The starting design is an 85-residue helical minibinder that lays its second helix across its target, a CHAP domain protein.

Target sequence: MPSGSNMVKYNTAYYGKAVSGKAFAWCLVFVWWVFREAGFNLYKTASCTAFVNRYRAFSPGQIVTGDYKPGDIVFFDFSGKRKKTEHCGIVTAVDGGSVLTVEGNTGTGNDANGGAVMRRTRRVGLVTCAIRPGYPD

Starting design: MSERERERRAQRRFLRLLGAIKRNGPESLPPGELRVLKVAFKVELESVEEEHRRRPSAETAVWIASLKIILRVIEELQEENRRAR

In silico complex, binder last:
């Protein structure tokens, strides 16, 4: 797969067909895919902002702004102002002032739109908020 | 940075990750969270294995071994949860 094409199996599963191009950023699509494979049906959107806004409107008690835990879906603002929700990942561990995540569409030297699934260590100061899923049974 | 230095750095990072997981990760997690983390780590492992095949390094070798250990720990916790039910 060419780097930056966004032609990845997570998008294929999400859209029901192969897609390619800049419109198909997939960090949240990856999160949706992971949860689906684990047996959980997240609100289906590719937009980090739409996802968070859905919870603000309907389940604000599931929004957390600190004390992150493994299983949380964290949303980042790389400016550090913690106003935007421009990228996301799944918290796998918390270590001091950082969350350790597995992320889609990231890469070495590229915080978002990097084209890979990989582990990241992210300062909590970059986290705008997280969604703590209910994890129904 | 030399290959040996990259390997030692990866080993230190693995020990730090494993410690963080033990404090706040798979060993103390409810079953739903364990299922999600298992999938996330499996996909991460596939990605690192692909990277290693393309560009072998001591660093990616450490991460592959590390992820396999983490996945085994998660599987053991899931088995313990089944026995406790």
């Amino acid at each position: 797969m060419p780097s930056g094409s966004n032609m990845v199996k997570y998008n294929t599963a999400y859209y029901g067909k192969a897609v390619s191009g800049k419109a198909f950023a997939w960090c949240l699509v990856f999160v949706w895919w992971v949860f689906r494979e684990a047996g959980f049906n997240l609100y289906k959107t590719a937009s980090c902002t739409a996802f968070v806004n859905r919870y603000r409107a309907f389940s604000p008690g599931q929004i957390v702004t600190g004390d992150y835990k493994p299983g949380d879906i964290v949303f980042f603002d790389f400016s550090g102002k913690r106003k935007k929700t421009e990228h996301c990942g799944i918290v796998t561990a918390v270590d001091g002032g950082s969350v350790l995540t597995v992320e889609g569409n990231t890469g070495t030297g590229n915080d978002a739109n990097g084209g890979a699934v990989m582990r990241r260590t992210r300062r909590v100061g970059l986290v705008t908020c997280a969604i703590r899923p209910g994890y129904p049974d | 940075m030399s290959e040996r230095e990259r390997e030692r750095r990866a080993q230190r990072r693995f020990l730090r990750l494993l410690g963080a997981i033990k404090r706040n990760g798979p060993e103390s997690l409810p079953p739903g969270e364990l299922r999600v983390l298992k999938v996330a780590f499996k996909v991460e492992l596939e990605s690192v294995e692909e990277e290693h095949r393309r560009r072998p390094s001591a660093e990616t070798a450490v991460w592959i071994a590390s992820l396999k250990i983490i996945l085994r720990v998660i599987e053991e916790l899931q088995e313990e949860n089944r026995r406790a039910r």

Along that helix, Val36, Val39, Ala40 and Val43 meet a largely nonpolar surface, while Glu44 and Glu46 pair with target Arg119 and Lys9. The other two helices and a loop add contacts alongside. Every structure and binding outcome here is computed, and none is measured. Each variant makes substitutions in the template, the best binder so far.

Problem: What is the effect of changing valine 43 to alanine, in helix 2?

Solution: Positive, by prediction. Valine touches target Tyr10, Phe30, Trp33 and Val117, whereas alanine keeps only Phe30. Binder Phe41 gains contact with target Val102, so the smaller side chain may let the helix settle better. This variant becomes the template.

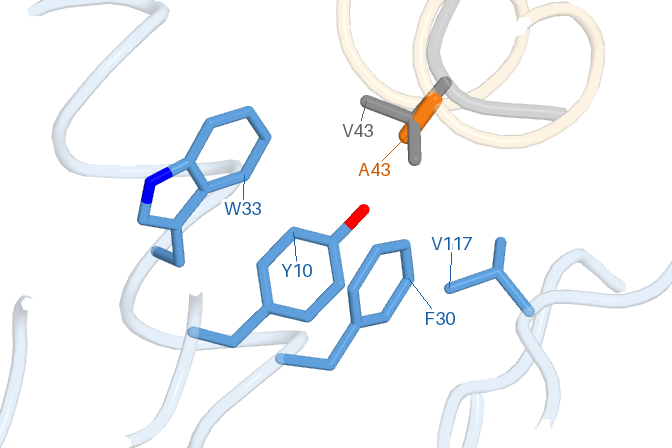
Valine 43 (gray) to alanine (orange), with target Tyr10, Phe30, Trp33 and Val117 in blue. Only one of the repeated predictions is pictured each time, with dashes for its possible hydrogen bonds; the text follows the consensus of the predictions, so the two can differ.

Problem: What is the verdict on glycine 32 to aspartate with glutamate 33 to glutamine, in helix 2?

Solution: Neutral, with predicted binding unchanged. Asp32 hydrogen-bonds to the backbone of target Asp137 but also approaches its negative charge, and the effects may cancel. Gln33 retains the contact with target Tyr135. The template stays.

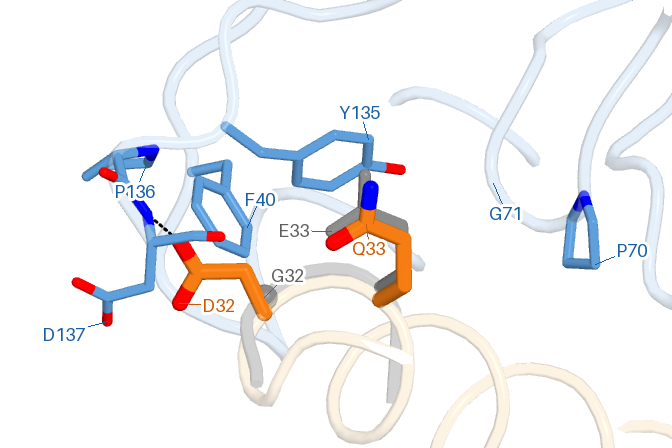
Glycine 32 to aspartate and glutamate 33 to glutamine, near target Phe40, Tyr135 and Asp137.

Problem: After arginine 8 to glutamate, in helix 1, how well does the design bind?

Solution: About as well as before, by prediction. Neither side chain holds a steady contact with the target, and the substitution is dropped.

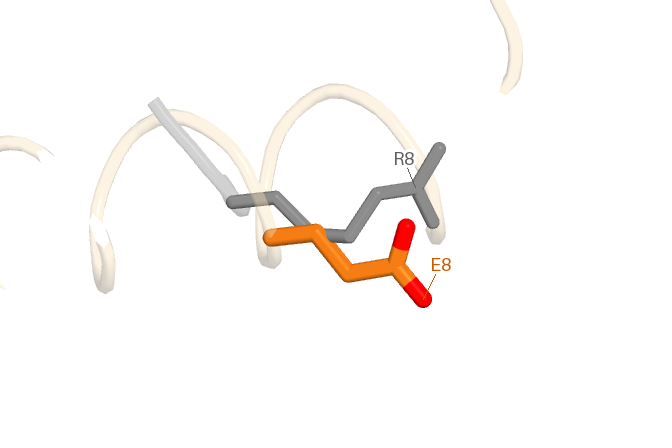
Arginine 8 to glutamate, with no target residue close enough to show.

Problem: Does glycine 32 to isoleucine with valine 39 to lysine, in helix 2, help or hurt?

Solution: It hurts predicted binding badly, and the binder can no longer be placed reliably. Val39 normally nestles among target Trp33, Val34, Glu37 and Ala38. A long, charged lysine may fit poorly there, although the pairing leaves the blame unsettled.

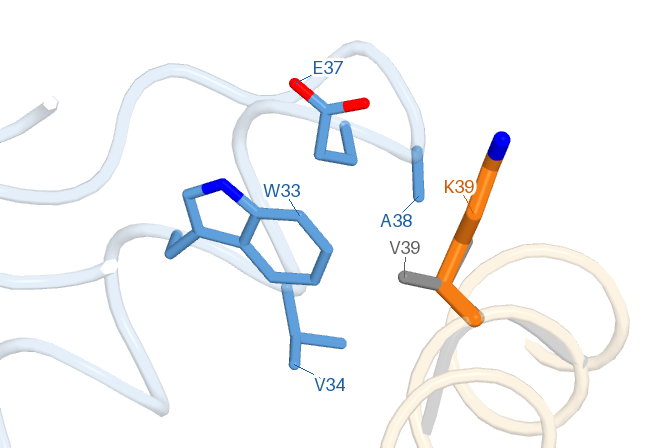
Valine 39 to lysine, beside target Trp33, Val34, Glu37 and Ala38.

Problem: Does the binder attach better after arginine 35 to alanine, in helix 2?

Solution: No, it is expected to attach about as before. Alanine gives up a hydrogen bond to the backbone of target Ala38 and contact with target Phe40, so both seem dispensable. The template keeps arginine.

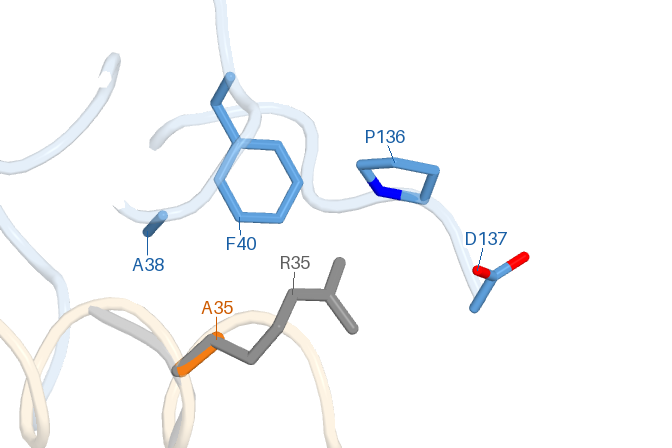
Arginine 35 to alanine, near target Ala38 and Phe40.

Problem: After leucine 29 to tyrosine, in the loop before helix 2, does the design bind more or less avidly?

Solution: Far more avidly, the prediction says. Tyrosine preserves leucine's contact with target Pro70 and adds a hydrogen bond to the backbone of target Thr92. Binder Asn24 also gains a bond to the backbone of target Val94, although binder Ser47 lets go of target Val117. A ring tipped with a hydroxyl can both pack and bond, which plausibly anchors the loop. This variant becomes the template.

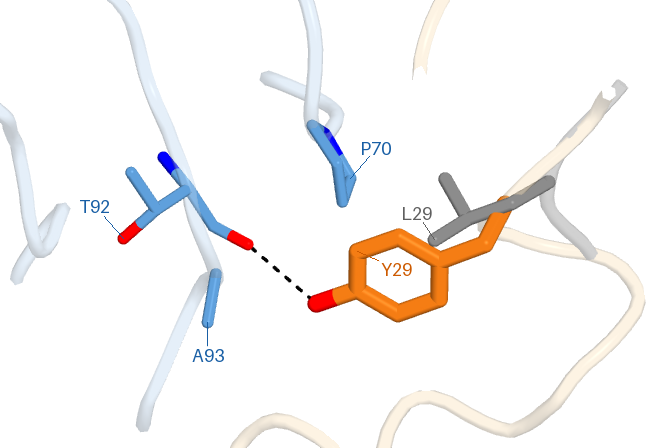
Leucine 29 to tyrosine, with target Pro70, Thr92 and Ala93.

Problem: What is the effect of proline 31 to serine, at the start of helix 2?

Solution: Neutral, as modelled. Proline has no lasting target contact, and serine only grazes target Asp137. The template is unchanged.

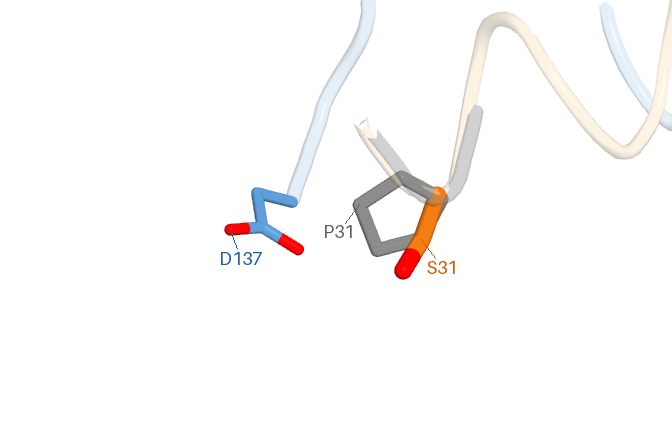
Proline 31 to serine, near target Asp137.

Problem: What is the verdict on arginine 16 to tyrosine, in helix 1, with tryptophan 63 to aspartate, in helix 3?

Solution: Favourable: predicted binding improves. Position 16 trades a salt bridge with target Asp95 for a hydrogen bond, and lies against both Asp95 and target Leu100. Position 63 trades contact with target Met118 for a salt bridge to target Arg119. Either could account for the gain, and both enter the template.

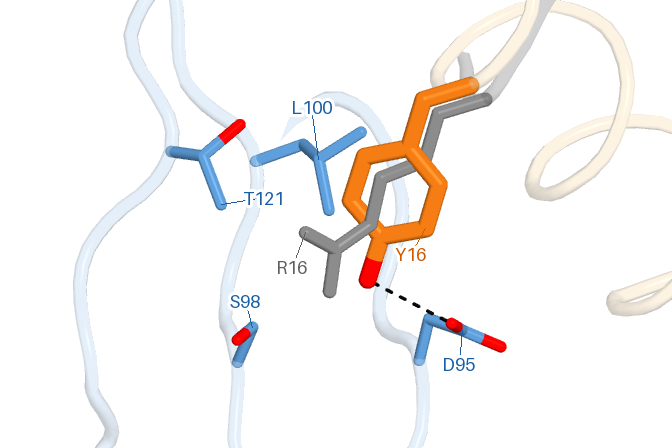
Arginine 16 to tyrosine, with target Asp95, Ser98, Leu100 and Thr121.

Problem: After arginine 35 to tyrosine, how well does the design bind?

Solution: About as well as before, in the model. Tyrosine merely brushes target Ala38, again suggesting that arginine's hydrogen bond there adds little. It is not adopted.

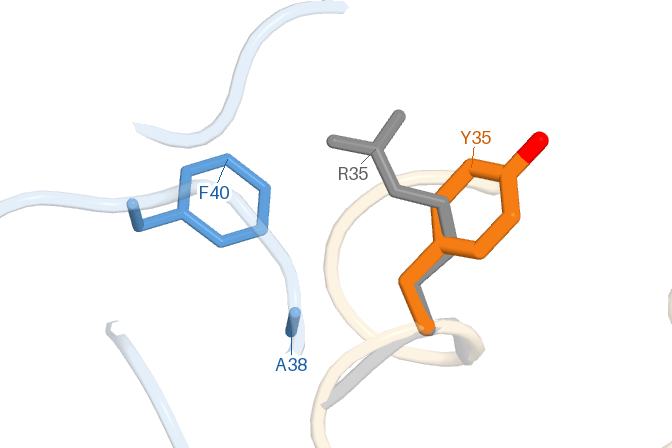
Arginine 35 to tyrosine, beside target Ala38 and Phe40.

Problem: Does arginine 9 to valine, in helix 1, help or hurt?

Solution: Neither, by prediction. Arginine hardly reaches target Thr108 and valine makes no stable contact, so little seems at stake. The template stands.

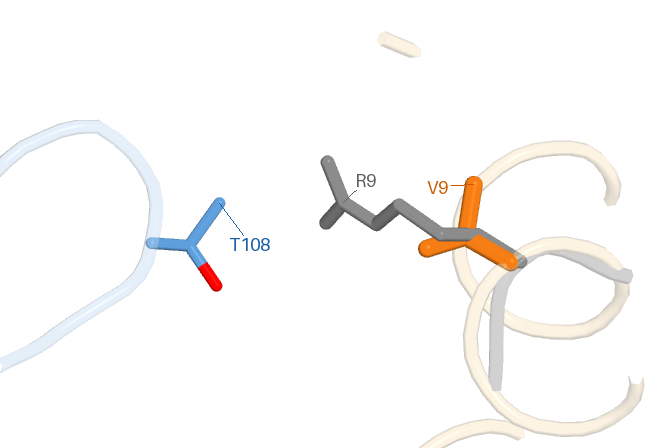
Arginine 9 to valine, near target Thr108.

Problem: Does the binder attach better after glutamate 44 to serine, in helix 2?

Solution: No, it is predicted to attach less well. Glutamate lies along target Val117, Met118 and Arg119, holding the last by a salt bridge and a backbone hydrogen bond. Short, uncharged serine makes neither, and binder Arg13 and Leu17 also lose their packing against that arginine. Glu44 stays.

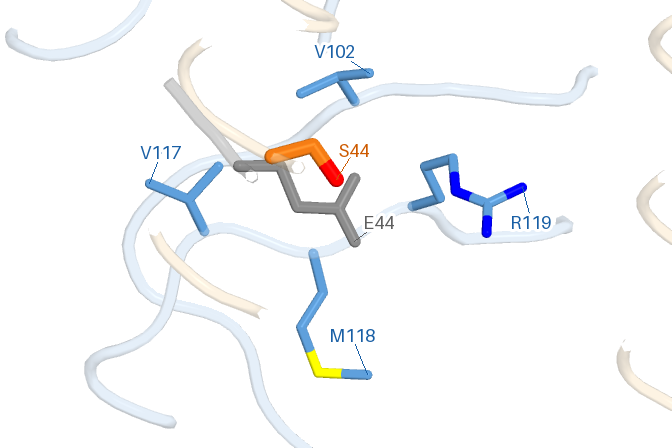
Glutamate 44 to serine, with target Val117, Met118 and Arg119.

Problem: After glycine 32 to methionine, does the design bind more or less avidly?

Solution: Apparently neither, as computed binding looks unchanged. Methionine rests on target Phe40, Tyr135 and Pro136, where glycine makes scant contact, but binder Arg35 loses its contact with that phenylalanine. Glycine is retained.

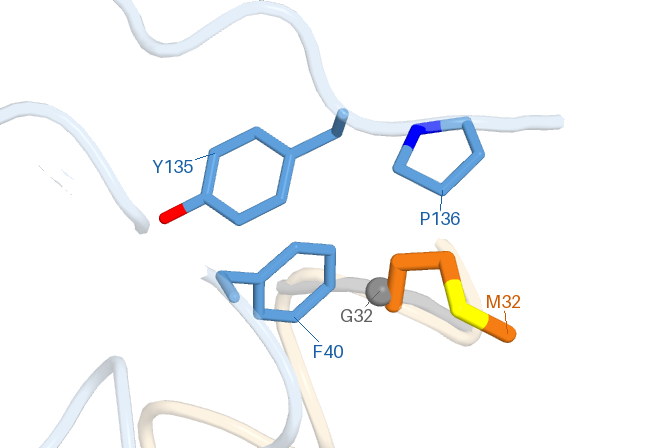
Glycine 32 to methionine, with target Phe40, Tyr135 and Pro136.

Problem: What is the effect of leucine 17 to tryptophan, in helix 1?

Solution: Neutral, by prediction. Tryptophan keeps leucine's contacts with target Leu100 and Arg119 and adds others, including a hydrogen bond to target Thr121. The contacts do not explain the lack of gain, and leucine remains.

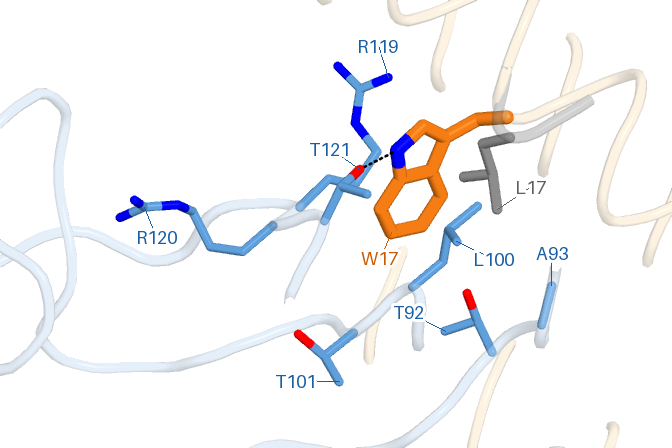
Leucine 17 to tryptophan, among target Thr92, Leu100, Arg119 and Thr121.

Problem: What is the verdict on alanine 20 to tryptophan, in helix 1, with serine 47 to tyrosine, in helix 2?

Solution: Unfavourable, with much weaker predicted binding. Both small residues only skim the target. Trp20 now presses on target Thr92 and Ala93, and Tyr47 on target Ala116 and Val117, while binder Tyr16 loses its hold on target Asp95. Bulk at either site may disturb the fit, and neither substitution is kept.

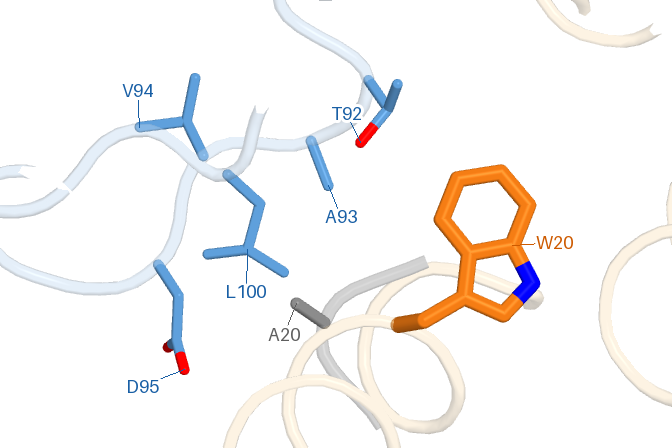
Alanine 20 to tryptophan, near target Thr92, Ala93 and Asp95.

Problem: After alanine 40 to glutamine, in helix 2, how well does the design bind?

Solution: Far less well, by prediction. Alanine sits against target Val34 and Val102. Glutamine keeps these contacts and hydrogen-bonds to the backbones of target Ile90 and Val102, but burying a larger, polar group probably costs more than those bonds repay. Alanine stays.

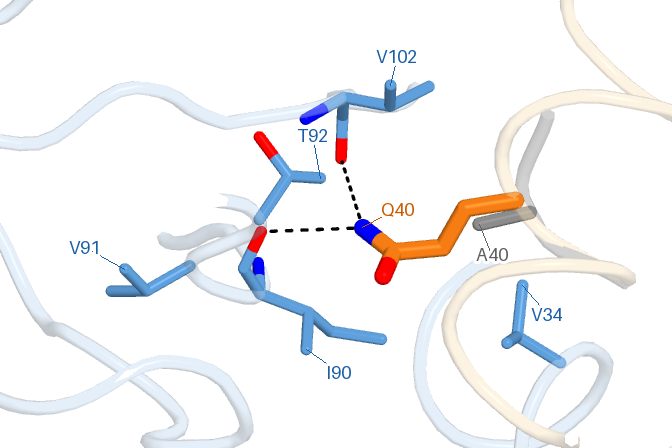
Alanine 40 to glutamine, among target Val34, Ile90 and Val102.

Problem: Does arginine 9 to proline with alanine 20 to threonine help or hurt?

Solution: It hurts greatly in the model and is discarded. Both positions lose their faint target contacts, and binder Arg23 loses its salt bridge to target Asp95. Proline may distort helix 1 where valine is tolerated, or branched threonine may fit poorly; the two cannot be separated here.

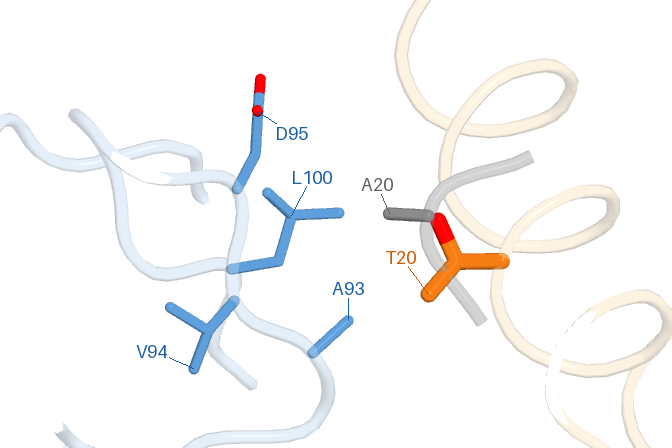
Alanine 20 to threonine, near target Ala93, Val94, Asp95 and Leu100.

Problem: Does the binder attach better after leucine 17 to glutamate?

Solution: No, it is expected to attach far less well. Glutamate gains a salt bridge to target Arg119 and a hydrogen bond to target Thr92, yet binder Tyr16 and Arg23 lose their bonds to target Asp95. Since tryptophan is tolerated, this site beside target Leu100 seems to prefer a nonpolar partner. Leucine is kept.

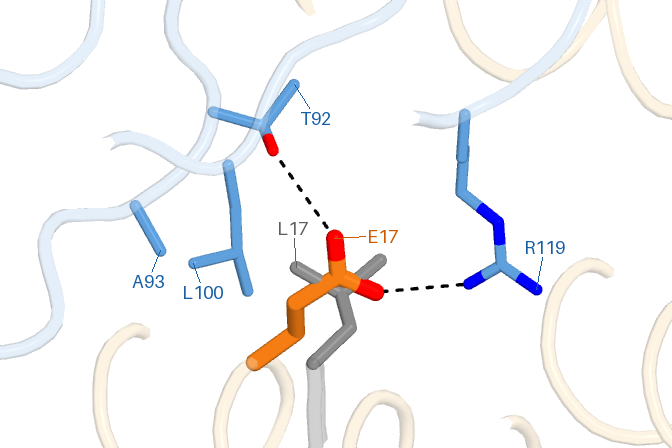
Leucine 17 to glutamate, with target Thr92, Leu100 and Arg119.

Problem: After arginine 23 to leucine, in helix 1, with glutamate 44 to lysine, does the design bind more or less avidly?

Solution: Far less avidly, by prediction. The salt bridges from position 23 to target Asp95 and from position 44 to target Arg119 disappear, and the binder shifts. Lys44 bonds to the backbone of target Val117 instead, perhaps repelled by the arginine. Either substitution could contribute, and both are dropped.

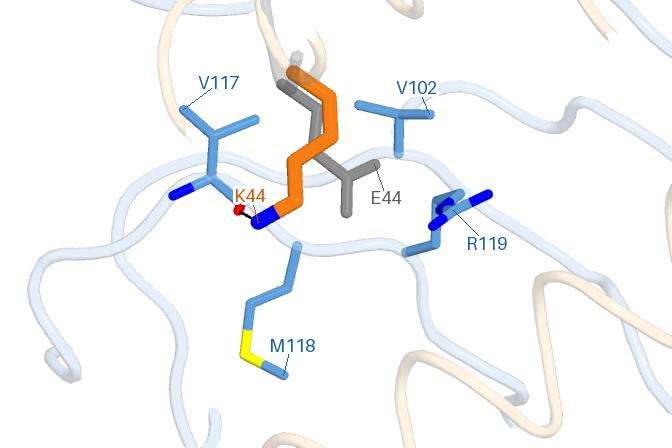
Glutamate 44 to lysine, near target Val117, Met118 and Arg119.

Problem: What is the effect of glutamate 33 to isoleucine?

Solution: Neutral, as computed. Isoleucine keeps the contact with target Tyr135 and also reaches target Pro70 and Gly71, without evident benefit. The template stands.

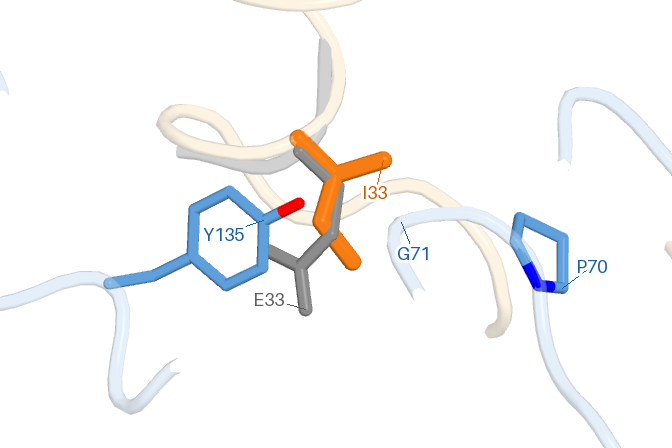
Glutamate 33 to isoleucine, with target Pro70, Gly71 and Tyr135.

The best design overall carries valine 43 to alanine, leucine 29 to tyrosine, arginine 16 to tyrosine and tryptophan 63 to aspartate. It is predicted to bind far better than the start, with a confidently modelled interface.

Final design: MSERERERRAQRRFLYLLGAIKRNGPESYPPGELRVLKVAFKAELESVEEEHRRRPSAETAVDIASLKIILRVIEELQEENRRAR

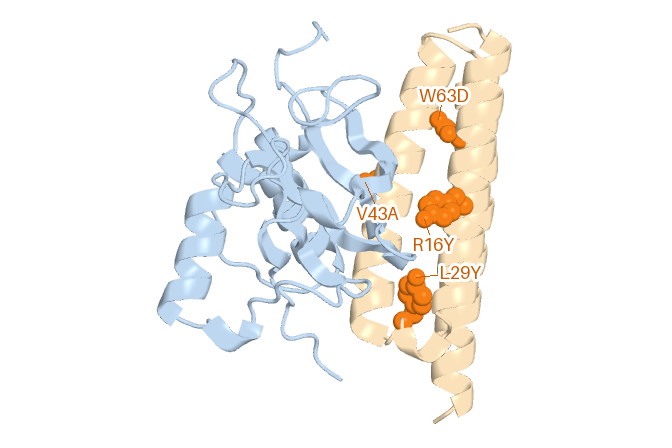
The final complex, with the target pale blue, the binder pale orange and the substituted side chains as orange spheres.

Against this target, the predictions favor a nonpolar face on binder helix 2, with valines at 36 and 39 and small alanines at 40 and 43. They favor tyrosine at 29, reaching the backbone of target Thr92, glutamate at 44, pairing with target Arg119, and a hydrophobic residue at 17, against target Leu100. Binder Tyr16 and Asp63 are favored as a pair, while the substitutions tried at 8, 31, 33 and 35 make little difference.

The predictions argue against glutamine at 40, a negative charge at 17 and removing the acid at 44. On the less certain evidence of paired substitutions, they also discourage lysine at 39, larger residues at 20 and 47, and proline within helix 1. Extra hydrogen bonds alone do not ensure better predicted binding, particularly when a polar side chain replaces a nonpolar one within the interface.